Interviewer: The target is a PaaI family thioesterase from Halobacteria: MEEYFETMPFLNRIGIEEATVKDGVAEFRVPYEEGITNHTVVHGGVMATLVDATVAGAIHSDAEATLDEMEPLTINMDVNYHAPVTEGEIVARAELVQRGGTIAVGEAEIHNEGELAVSGRATYFQKWE

The starting minibinder is: SNEPTTDSMELESKGGIIDVDAVMPPDGELTLRLRPPPGVRVTAEDVVRAYHIMRARLRALAQ

Modelled complex:
């Protein structure tokens, strides 16, 4: 199902206002803005981007992670949409589930005003020879 | 001490300079507030870079 505006560059409009980060966990707070919506509902693509971004944040905040030039590649992402978001704050929280030598896995949930809106899981390839 | 440790920095990003405020209470869970200029997107990479920098600075300030 495609809308006229699904290809909008909404990825350039997602702003993280506040982040809480600790070893292997990241939480990003994003305000509801009409710039990330289609007819008052936040685009599913924005939510998927938040899953991806928050999991990456959790993986890179792990105490054993390095800040080397390895750029992780998302190789799989599973996103489940539980409820539409039509107002209020969006809070994405992710945690590292598994880190191996070349594969890292994280899980995320996005809550809107305390209600689960999106859940997801992302797998990254983070070693490049 | 029960008081949080705070600091601020300017983070250079591909689209511009992002102002970052950081708060670390005694339990060590760091909170960042990122304020980009208009048109500049804050990415997860920006947050992670800021996190590691501010974590080190705040721990040094807290002793």
């Amino acid at each position: 199902m495609e809308e006229y505006f699904e290809t909008m560059p909404f990825l350039n409009r997602i702003g993280i206002e506040e982040a809480t980060v600790k070893d292997g966990v990241a939480e990003f707070r994003v305000p509801y803005e009409e710039g990330i919506t289609n007819h008052t509902v936040v685009h599913g693509g924005v939510m998927a981007t938040l899953v991806d971004a928050t999991v990456a944040g959790a993986i890179h905040s792990d105490a054993e992670a390095t800040l080397d030039e390895m750029e992780p590649l998302t190789i799989n992402m599973d996103v489940n949409y539980h409820a539409p978001v039509t107002e209020g704050e969006i809070v994405a929280r992710a945690e590292l589930v598994q880190r191996g030598g070349t594969i890292a896995v994280g899980e995320a949930e996005i809550h809107n005003e305390g209600e689960l809106a999106v859940s997801g899981r992302a797998t990254y390839f983070q070693k490049w020879e | 001490s029960n008081e949080p440790t705070t600091d601020s920095m300017e983070l250079e990003s591909k689209g511009g300079i992002i102002d970052v405020d950081a708060v670390m209470p005694p339990d060590g869970e760091l909170t960042l507030r990122l304020r980009p200029p208009p048109g500049v997107r804050v990415t997860a990479e920006d947050v992670v870079r800021a996190y590691h920098i501010m974590r080190a600075r705040l721990r040094a300030l807290a002793q």

Where do they meet?

Designer: The binder's third strand pairs with the target strand carrying Ala19 and Val21, while its helix lies against target Phe28, Ala53, His60 and Leu67. All structures and binding effects here come from computation, not measurement.

Interviewer: I'll name swaps by binder residue, and their contacts by target residue. Take Leu34Phe + Arg41Lys + Val48Ile. Strand residue Leu34 grazes Glu17, loop residue Arg41 touches Asn12, and helix residue Val48 meets His60. Where does this mutant land?

Designer: Far above the start in predicted binding, so it becomes the running best. Phe34 pairs backbones with Glu17, Lys41 forms a salt bridge with target Glu33, and Ile48 reaches Gly57, His60 and Leu67. Longer pairing and fuller packing may both help.

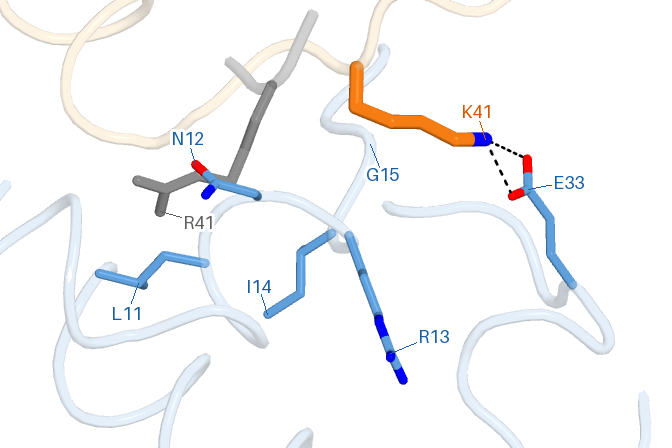
Arg41Lys near target Arg13, Gly15 and Glu33, with the old side chain gray, the new orange and the target blue. The close-ups each come from a single predicted structure, whose polar contacts are dashed; the text counts only contacts that most of the models share.

Interviewer: Loop residues Asp27 and Gly28 lie by Lys22, and strand residue Arg33 salt-bridges Glu18. With Asp27Ile + Gly28Pro + Arg33Leu, do we lose affinity?

Designer: Yes, predicted affinity falls sharply, and no reliable pose emerges. Proline may distort the loop entering the strand.

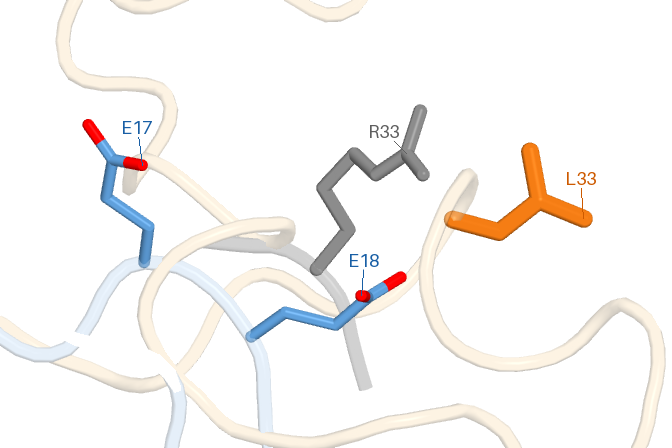
Arg33Leu, overlaid on the earlier pose, beside target Glu17 and Glu18.

Interviewer: In the helix, Val47 touches Ile16 and Phe28, and His52 touches His60 and hydrogen-bonds to Ala65. True or false: Arg33Ser + Val47Phe + His52Phe changes binding very little.

Designer: True, as modelled, so the running best stays. The Glu18 bridge goes, while Phe47 meets Ala19, Val21 and Phe28, and Phe52 meets His60, Thr66 and Leu67. Aromatic packing may offset lost polar bonds.

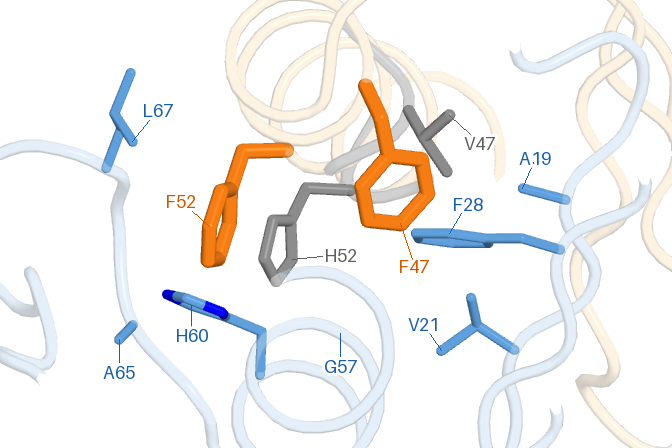
His52Phe and Val47Phe among target Val21, Phe28, His60 and Leu67.

Interviewer: Asp27 bonds to Lys22, Leu30 pairs with Val21, and Ile48 covers Gly57, His60 and Leu67. Where does Asp27Glu + Leu30Phe + Ile48Val land?

Designer: Below the running best, by prediction. Phe30 keeps the pairing, but Glu27 makes no lasting contact and Val48 retains only His60, suggesting valine is too short.

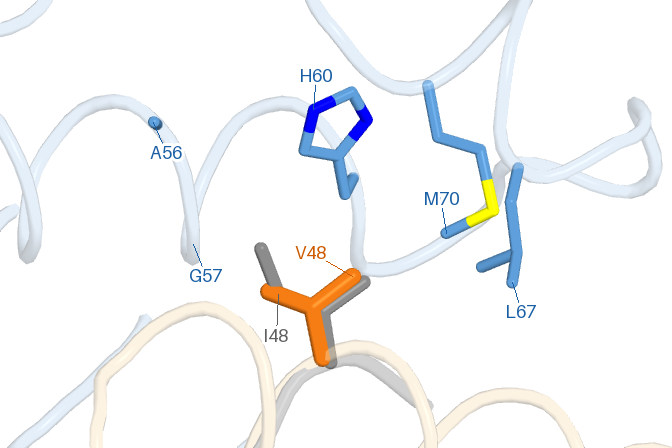
Ile48Val beside target Gly57, His60 and Leu67.

Interviewer: Asp27Thr + Glu29Asp + Ile48Asn revisits two of those positions and shortens Glu29, a loop residue resting on Thr20 and Lys22. Does affinity drop?

Designer: Yes, steeply in the model. Asp29 salt-bridges Lys22, but Asn48 touches only His60. A polar amide probably suits the patch by Leu67 poorly.

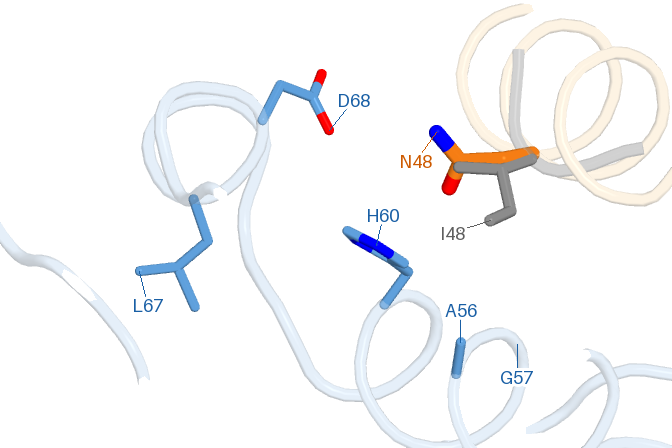
Ile48Asn facing target Gly57, His60 and Leu67.

Interviewer: Loop residue Val42 pairs with and leans on Ile16, and helix residue Arg55 touches Glu64. True or false: Leu30Ile + Arg33His + Val42Tyr + Arg55His hardly matters.

Designer: False; computed binding deteriorates greatly, with no dependable pose. Tyrosine may be too bulky beside Ile16, though the other swaps could contribute.

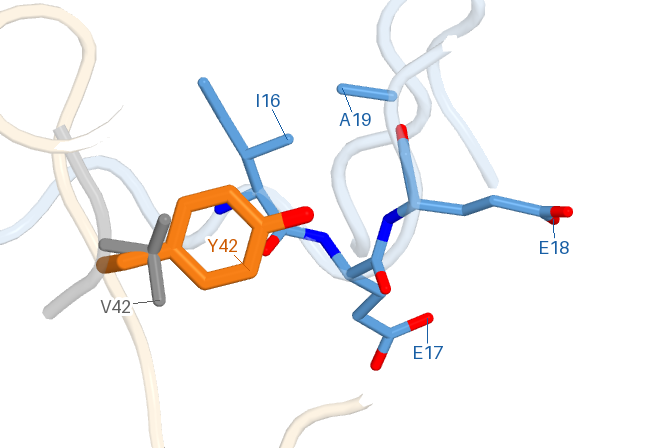
Val42Tyr next to target Ile16 and Glu17.

Interviewer: Loop residue Lys14 salt-bridges Glu6, Phe34 pairs with Glu17, and helix residue Tyr51 lies against Val21 and Ser61. Where does Lys14Thr + Phe34Leu + Tyr51Arg rank?

Designer: Far below, and the prediction cannot place it confidently. Removing two aromatic rings plausibly loosens the packing.

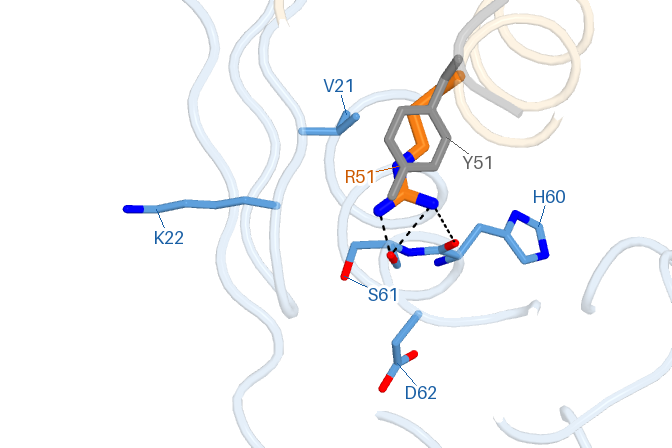
Tyr51Arg near target Val21 and Ser61.

Interviewer: Arg33Thr + Val47Ser + His52Glu alters the contacts with Glu18, Phe28 and His60, respectively. Do we lose affinity?

Designer: Yes, a large loss is predicted, with no clear pose. These positions tolerated serine and two phenylalanines, so I suspect the polar Ser47 or acidic Glu52.

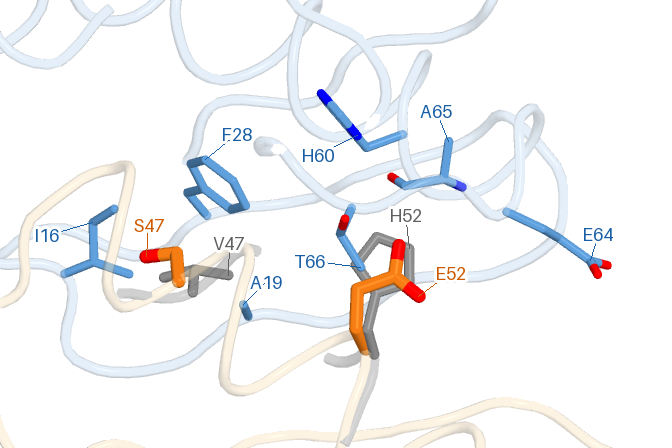
His52Glu and Val47Ser, overlaid on the earlier pose, near target Phe28, His60 and Glu64.

Interviewer: True or false: Leu30Ile alone, at the backbone pairing with Val21, changes little.

Designer: False; predicted binding improves, and this becomes the running best. The pairing is unchanged, so contacts don't explain it. Branched isoleucine favors strands and may steady this one.

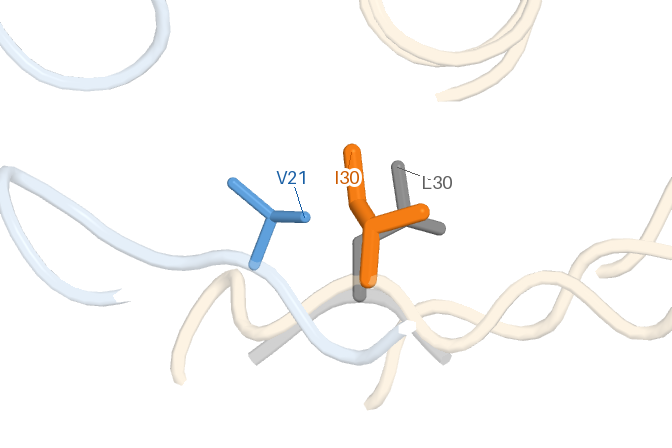
Leu30Ile beside target Val21.

Interviewer: Lys41 bridges to Glu33, Val42 holds Ile16, and helix residue Arg49 brushes Leu67. Where does Lys41Glu + Val42Glu + Arg49Lys land?

Designer: Far lower in the predictions, without a settled pose. Glu41 probably repels target Glu33, while Glu42 would put charge against hydrophobic Ile16.

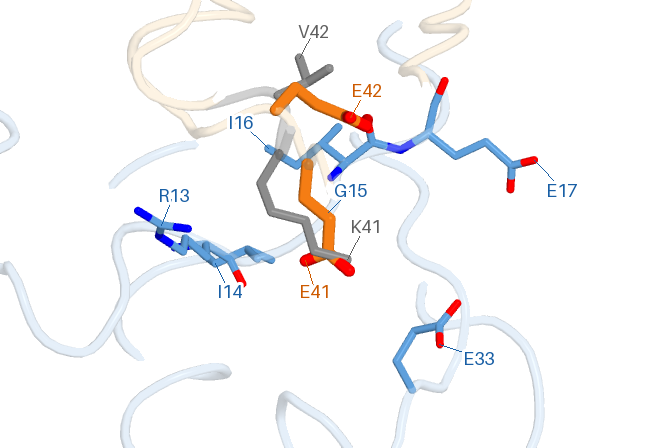
Val42Glu and Lys41Glu near target Ile16 and Glu33.

Interviewer: Phe34 touches Glu17, helix residue Glu45 touches Leu67, and Tyr51 and Arg55 sit by Ser61. Does Phe34Gly + Glu45His + Tyr51Gln + Arg55Met cost affinity?

Designer: Yes, heavily by computation, and its placement is uncertain. Glycine may slacken the strand, and glutamine lacks tyrosine's broad packing face.

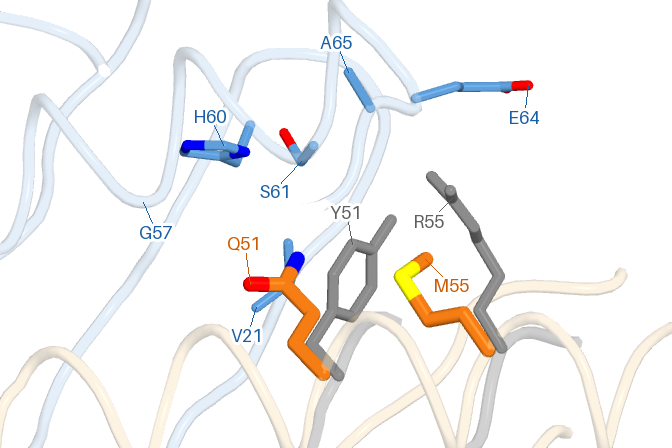
Tyr51Gln and Arg55Met, overlaid on the earlier pose, near target Val21, Ser61 and Glu64.

Interviewer: Leu32 pairs with Ala19, Tyr51 covers Val21, and Arg55 grazes Ser61. True or false: Leu32Tyr + Tyr51Gly + Arg55Pro makes little difference.

Designer: False; modelled binding is much weaker. Tyr32 reaches Val21, but Gly51 scarcely does, and Ile30 loses its pairing there. Glycine and proline probably also destabilize the helix.

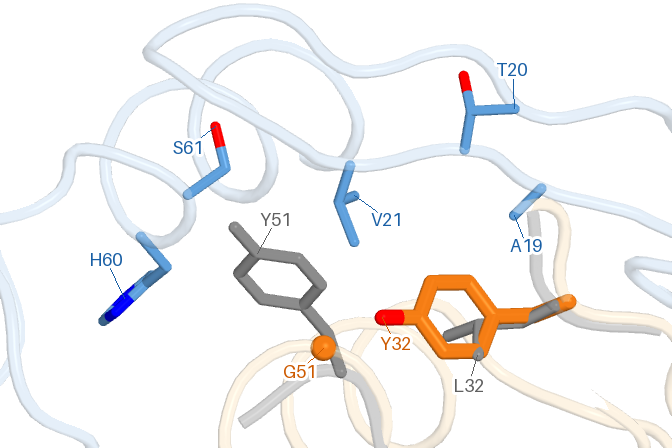
Leu32Tyr and Tyr51Gly around target Ala19, Val21 and Ser61.

Interviewer: In the loops, Asp27 and Glu29 adjoin Lys22, Lys41 bridges to Glu33, and Thr43 skims Ile14. Where does Asp27Val + Glu29Leu + Lys41Thr + Thr43Glu stand?

Designer: Far below, with no trustworthy predicted pose. Losing the lysine's salt bridge is one plausible cause.

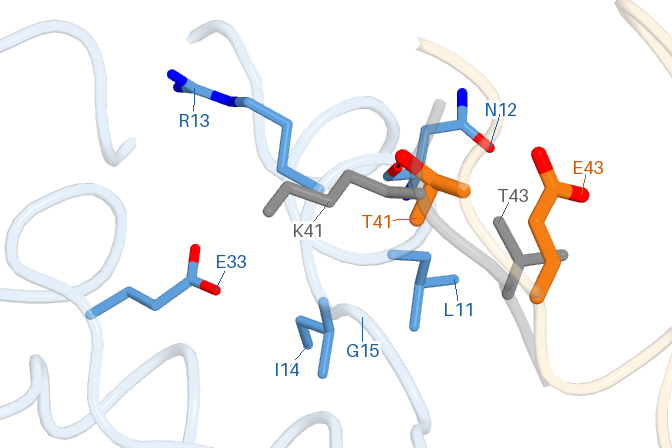
Lys41Thr and Thr43Glu near target Ile14 and Glu33.

Interviewer: Leu32 pairs with Ala19, Ile48 rests on Leu67, and Arg49 lies near it. With Leu32Ile + Ile48Arg + Arg49Pro, does affinity fall?

Designer: Yes, a steep fall is expected. Arg48 hydrogen-bonds to His60 but gives up Gly57 and Leu67, and binder Ala44 leaves Ala53. Proline may bend the helix away.

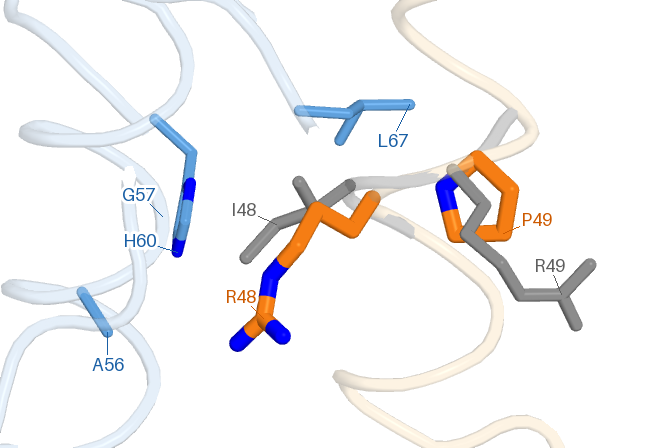
Ile48Arg and Arg49Pro by target His60 and Leu67.

Interviewer: True or false: Glu29His, at the contact with Thr20 and Lys22, changes binding very little.

Designer: True in the model, and it isn't carried forward. Histidine touches the same residues, so the negative charge appears dispensable.

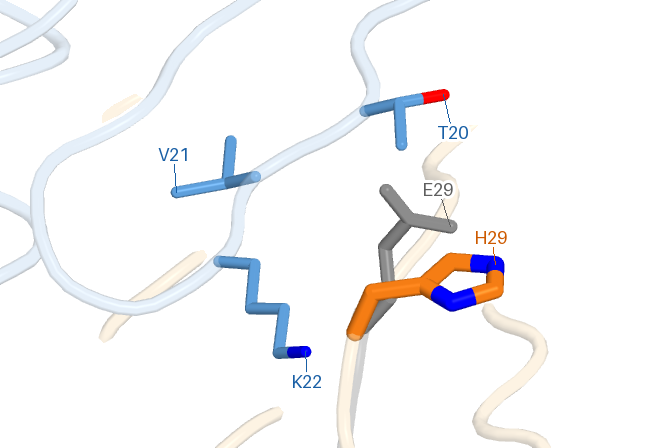
Glu29His beside target Thr20 and Lys22.

Interviewer: Loop residue Pro4 has no regular contact, strand residue Thr31 bonds to Thr20, Phe34 meets Glu17, and Tyr51 meets Val21. Where does Pro4Glu + Thr31Glu + Phe34Leu + Tyr51Trp land?

Designer: Far below by prediction, with its pose unresolved. Tryptophan may crowd the site, or Glu31 may repel target Glu18.

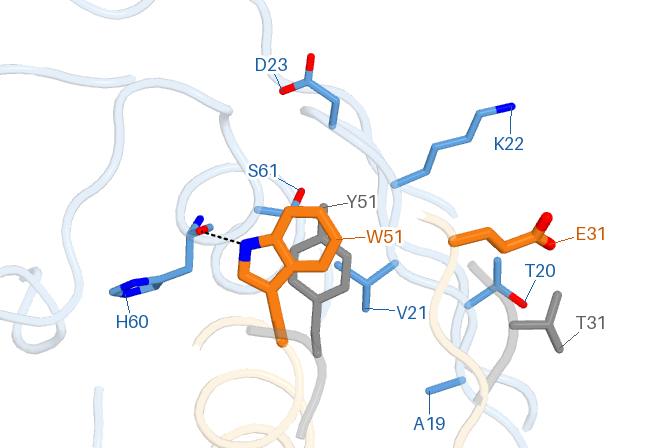
Tyr51Trp and Thr31Glu near target Thr20, Val21 and Ser61.

Interviewer: Lys41 bridges to Glu33, while helix residues Arg55 and Arg59 brush Glu64. Does Lys41Asp + Arg55His + Arg59Tyr lose affinity?

Designer: Yes, predicted affinity plunges, leaving no convincing pose. Stripping positive charge near acidic target residues is the likely reason.

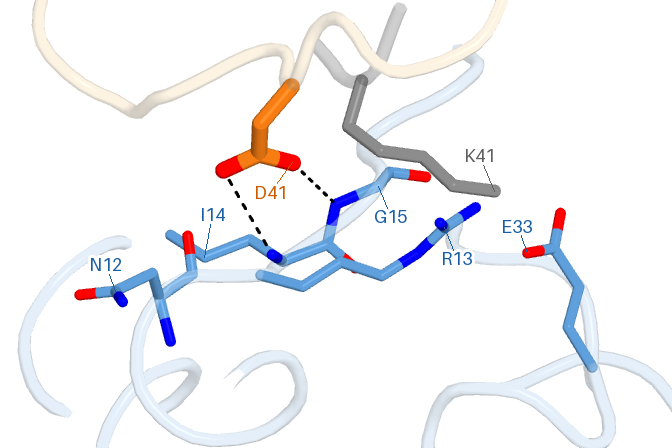
Lys41Asp near target Arg13 and Glu33.

Interviewer: Pro4 makes no lasting contact, Thr31 bonds to Thr20, helix residue Ala44 touches Ala53, and His52 bonds to Ala65. True or false: Pro4Asp + Thr31His + Ala44Met + His52Lys changes little.

Designer: False; computed binding improves, giving a new running best. Met44 reaches Phe28, Ala53, Ala56 and Gly57, and Lys52 bonds to the backbones of His60, Ala63 and Ala65. His31 keeps the Thr20 bond, while binder Tyr51 and Arg55 engage Asp23. Methionine seems to fill a hydrophobic hollow and lysine to cap the target helix's end, but neither is isolated.

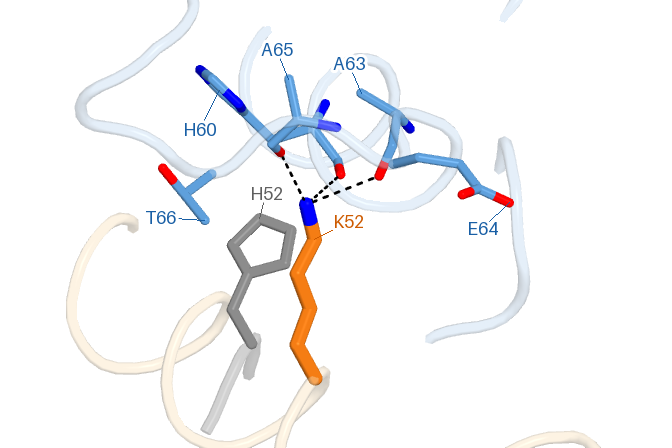
His52Lys among target His60, Ala63 and Ala65.

Interviewer: Arg33 bridges to Glu18, Val42 holds Ile16, Glu45 touches Leu67, and Arg55 bridges to Asp23. Where does Arg33Lys + Val42Trp + Glu45Ile + Arg55Lys land?

Designer: Far below, with no firm pose predicted. Both lysines preserve charge, so suspicion falls more on bulky Trp42.

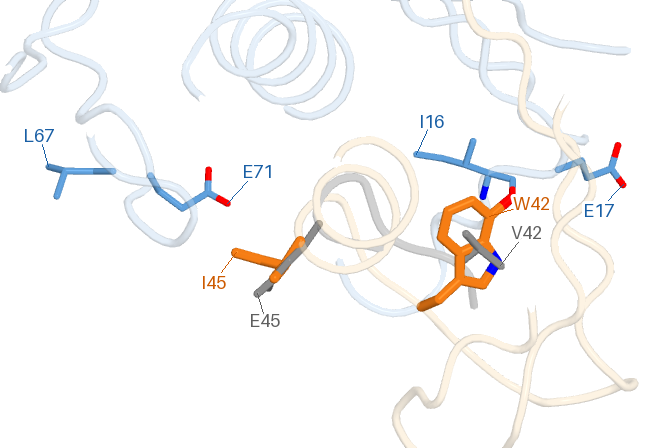
Val42Trp and Glu45Ile near target Ile16 and Leu67.

Interviewer: Which design is best overall?

Designer: The one carrying Pro4Asp + Leu30Ile + Thr31His + Leu34Phe + Arg41Lys + Ala44Met + Val48Ile + His52Lys, predicted to bind far better than the start: SNEDTTDSMELESKGGIIDVDAVMPPDGEIHLRFRPPPGVKVTMEDVIRAYKIMRARLRALAQ

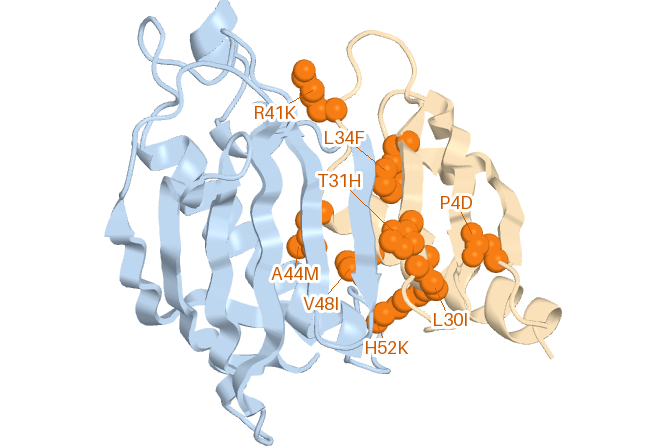
The final complex, with the target pale blue, the binder pale orange and side chains changed from the start as orange spheres.

Interviewer: What does this target want from a binder?

Designer: The predictions favor a strand whose positions 30, 32 and 34 pair with target Val21, Ala19 and Glu17, with isoleucine at 30 and probably phenylalanine at 34. In the loop, they favor lysine at 41 facing Glu33 and compact valine at 42 against Ile16. The helix does best with hydrophobic side chains at 44, 47 and 48, tyrosine at 51, lysine at 52 for the target's backbone oxygens, and arginines near Asp23.

They disfavor acids at 41, bulk or charge at 42, polar residues at 47 and 48, and glycine or proline within the helix or strand. Those warnings come from combined swaps, so each remains an inference.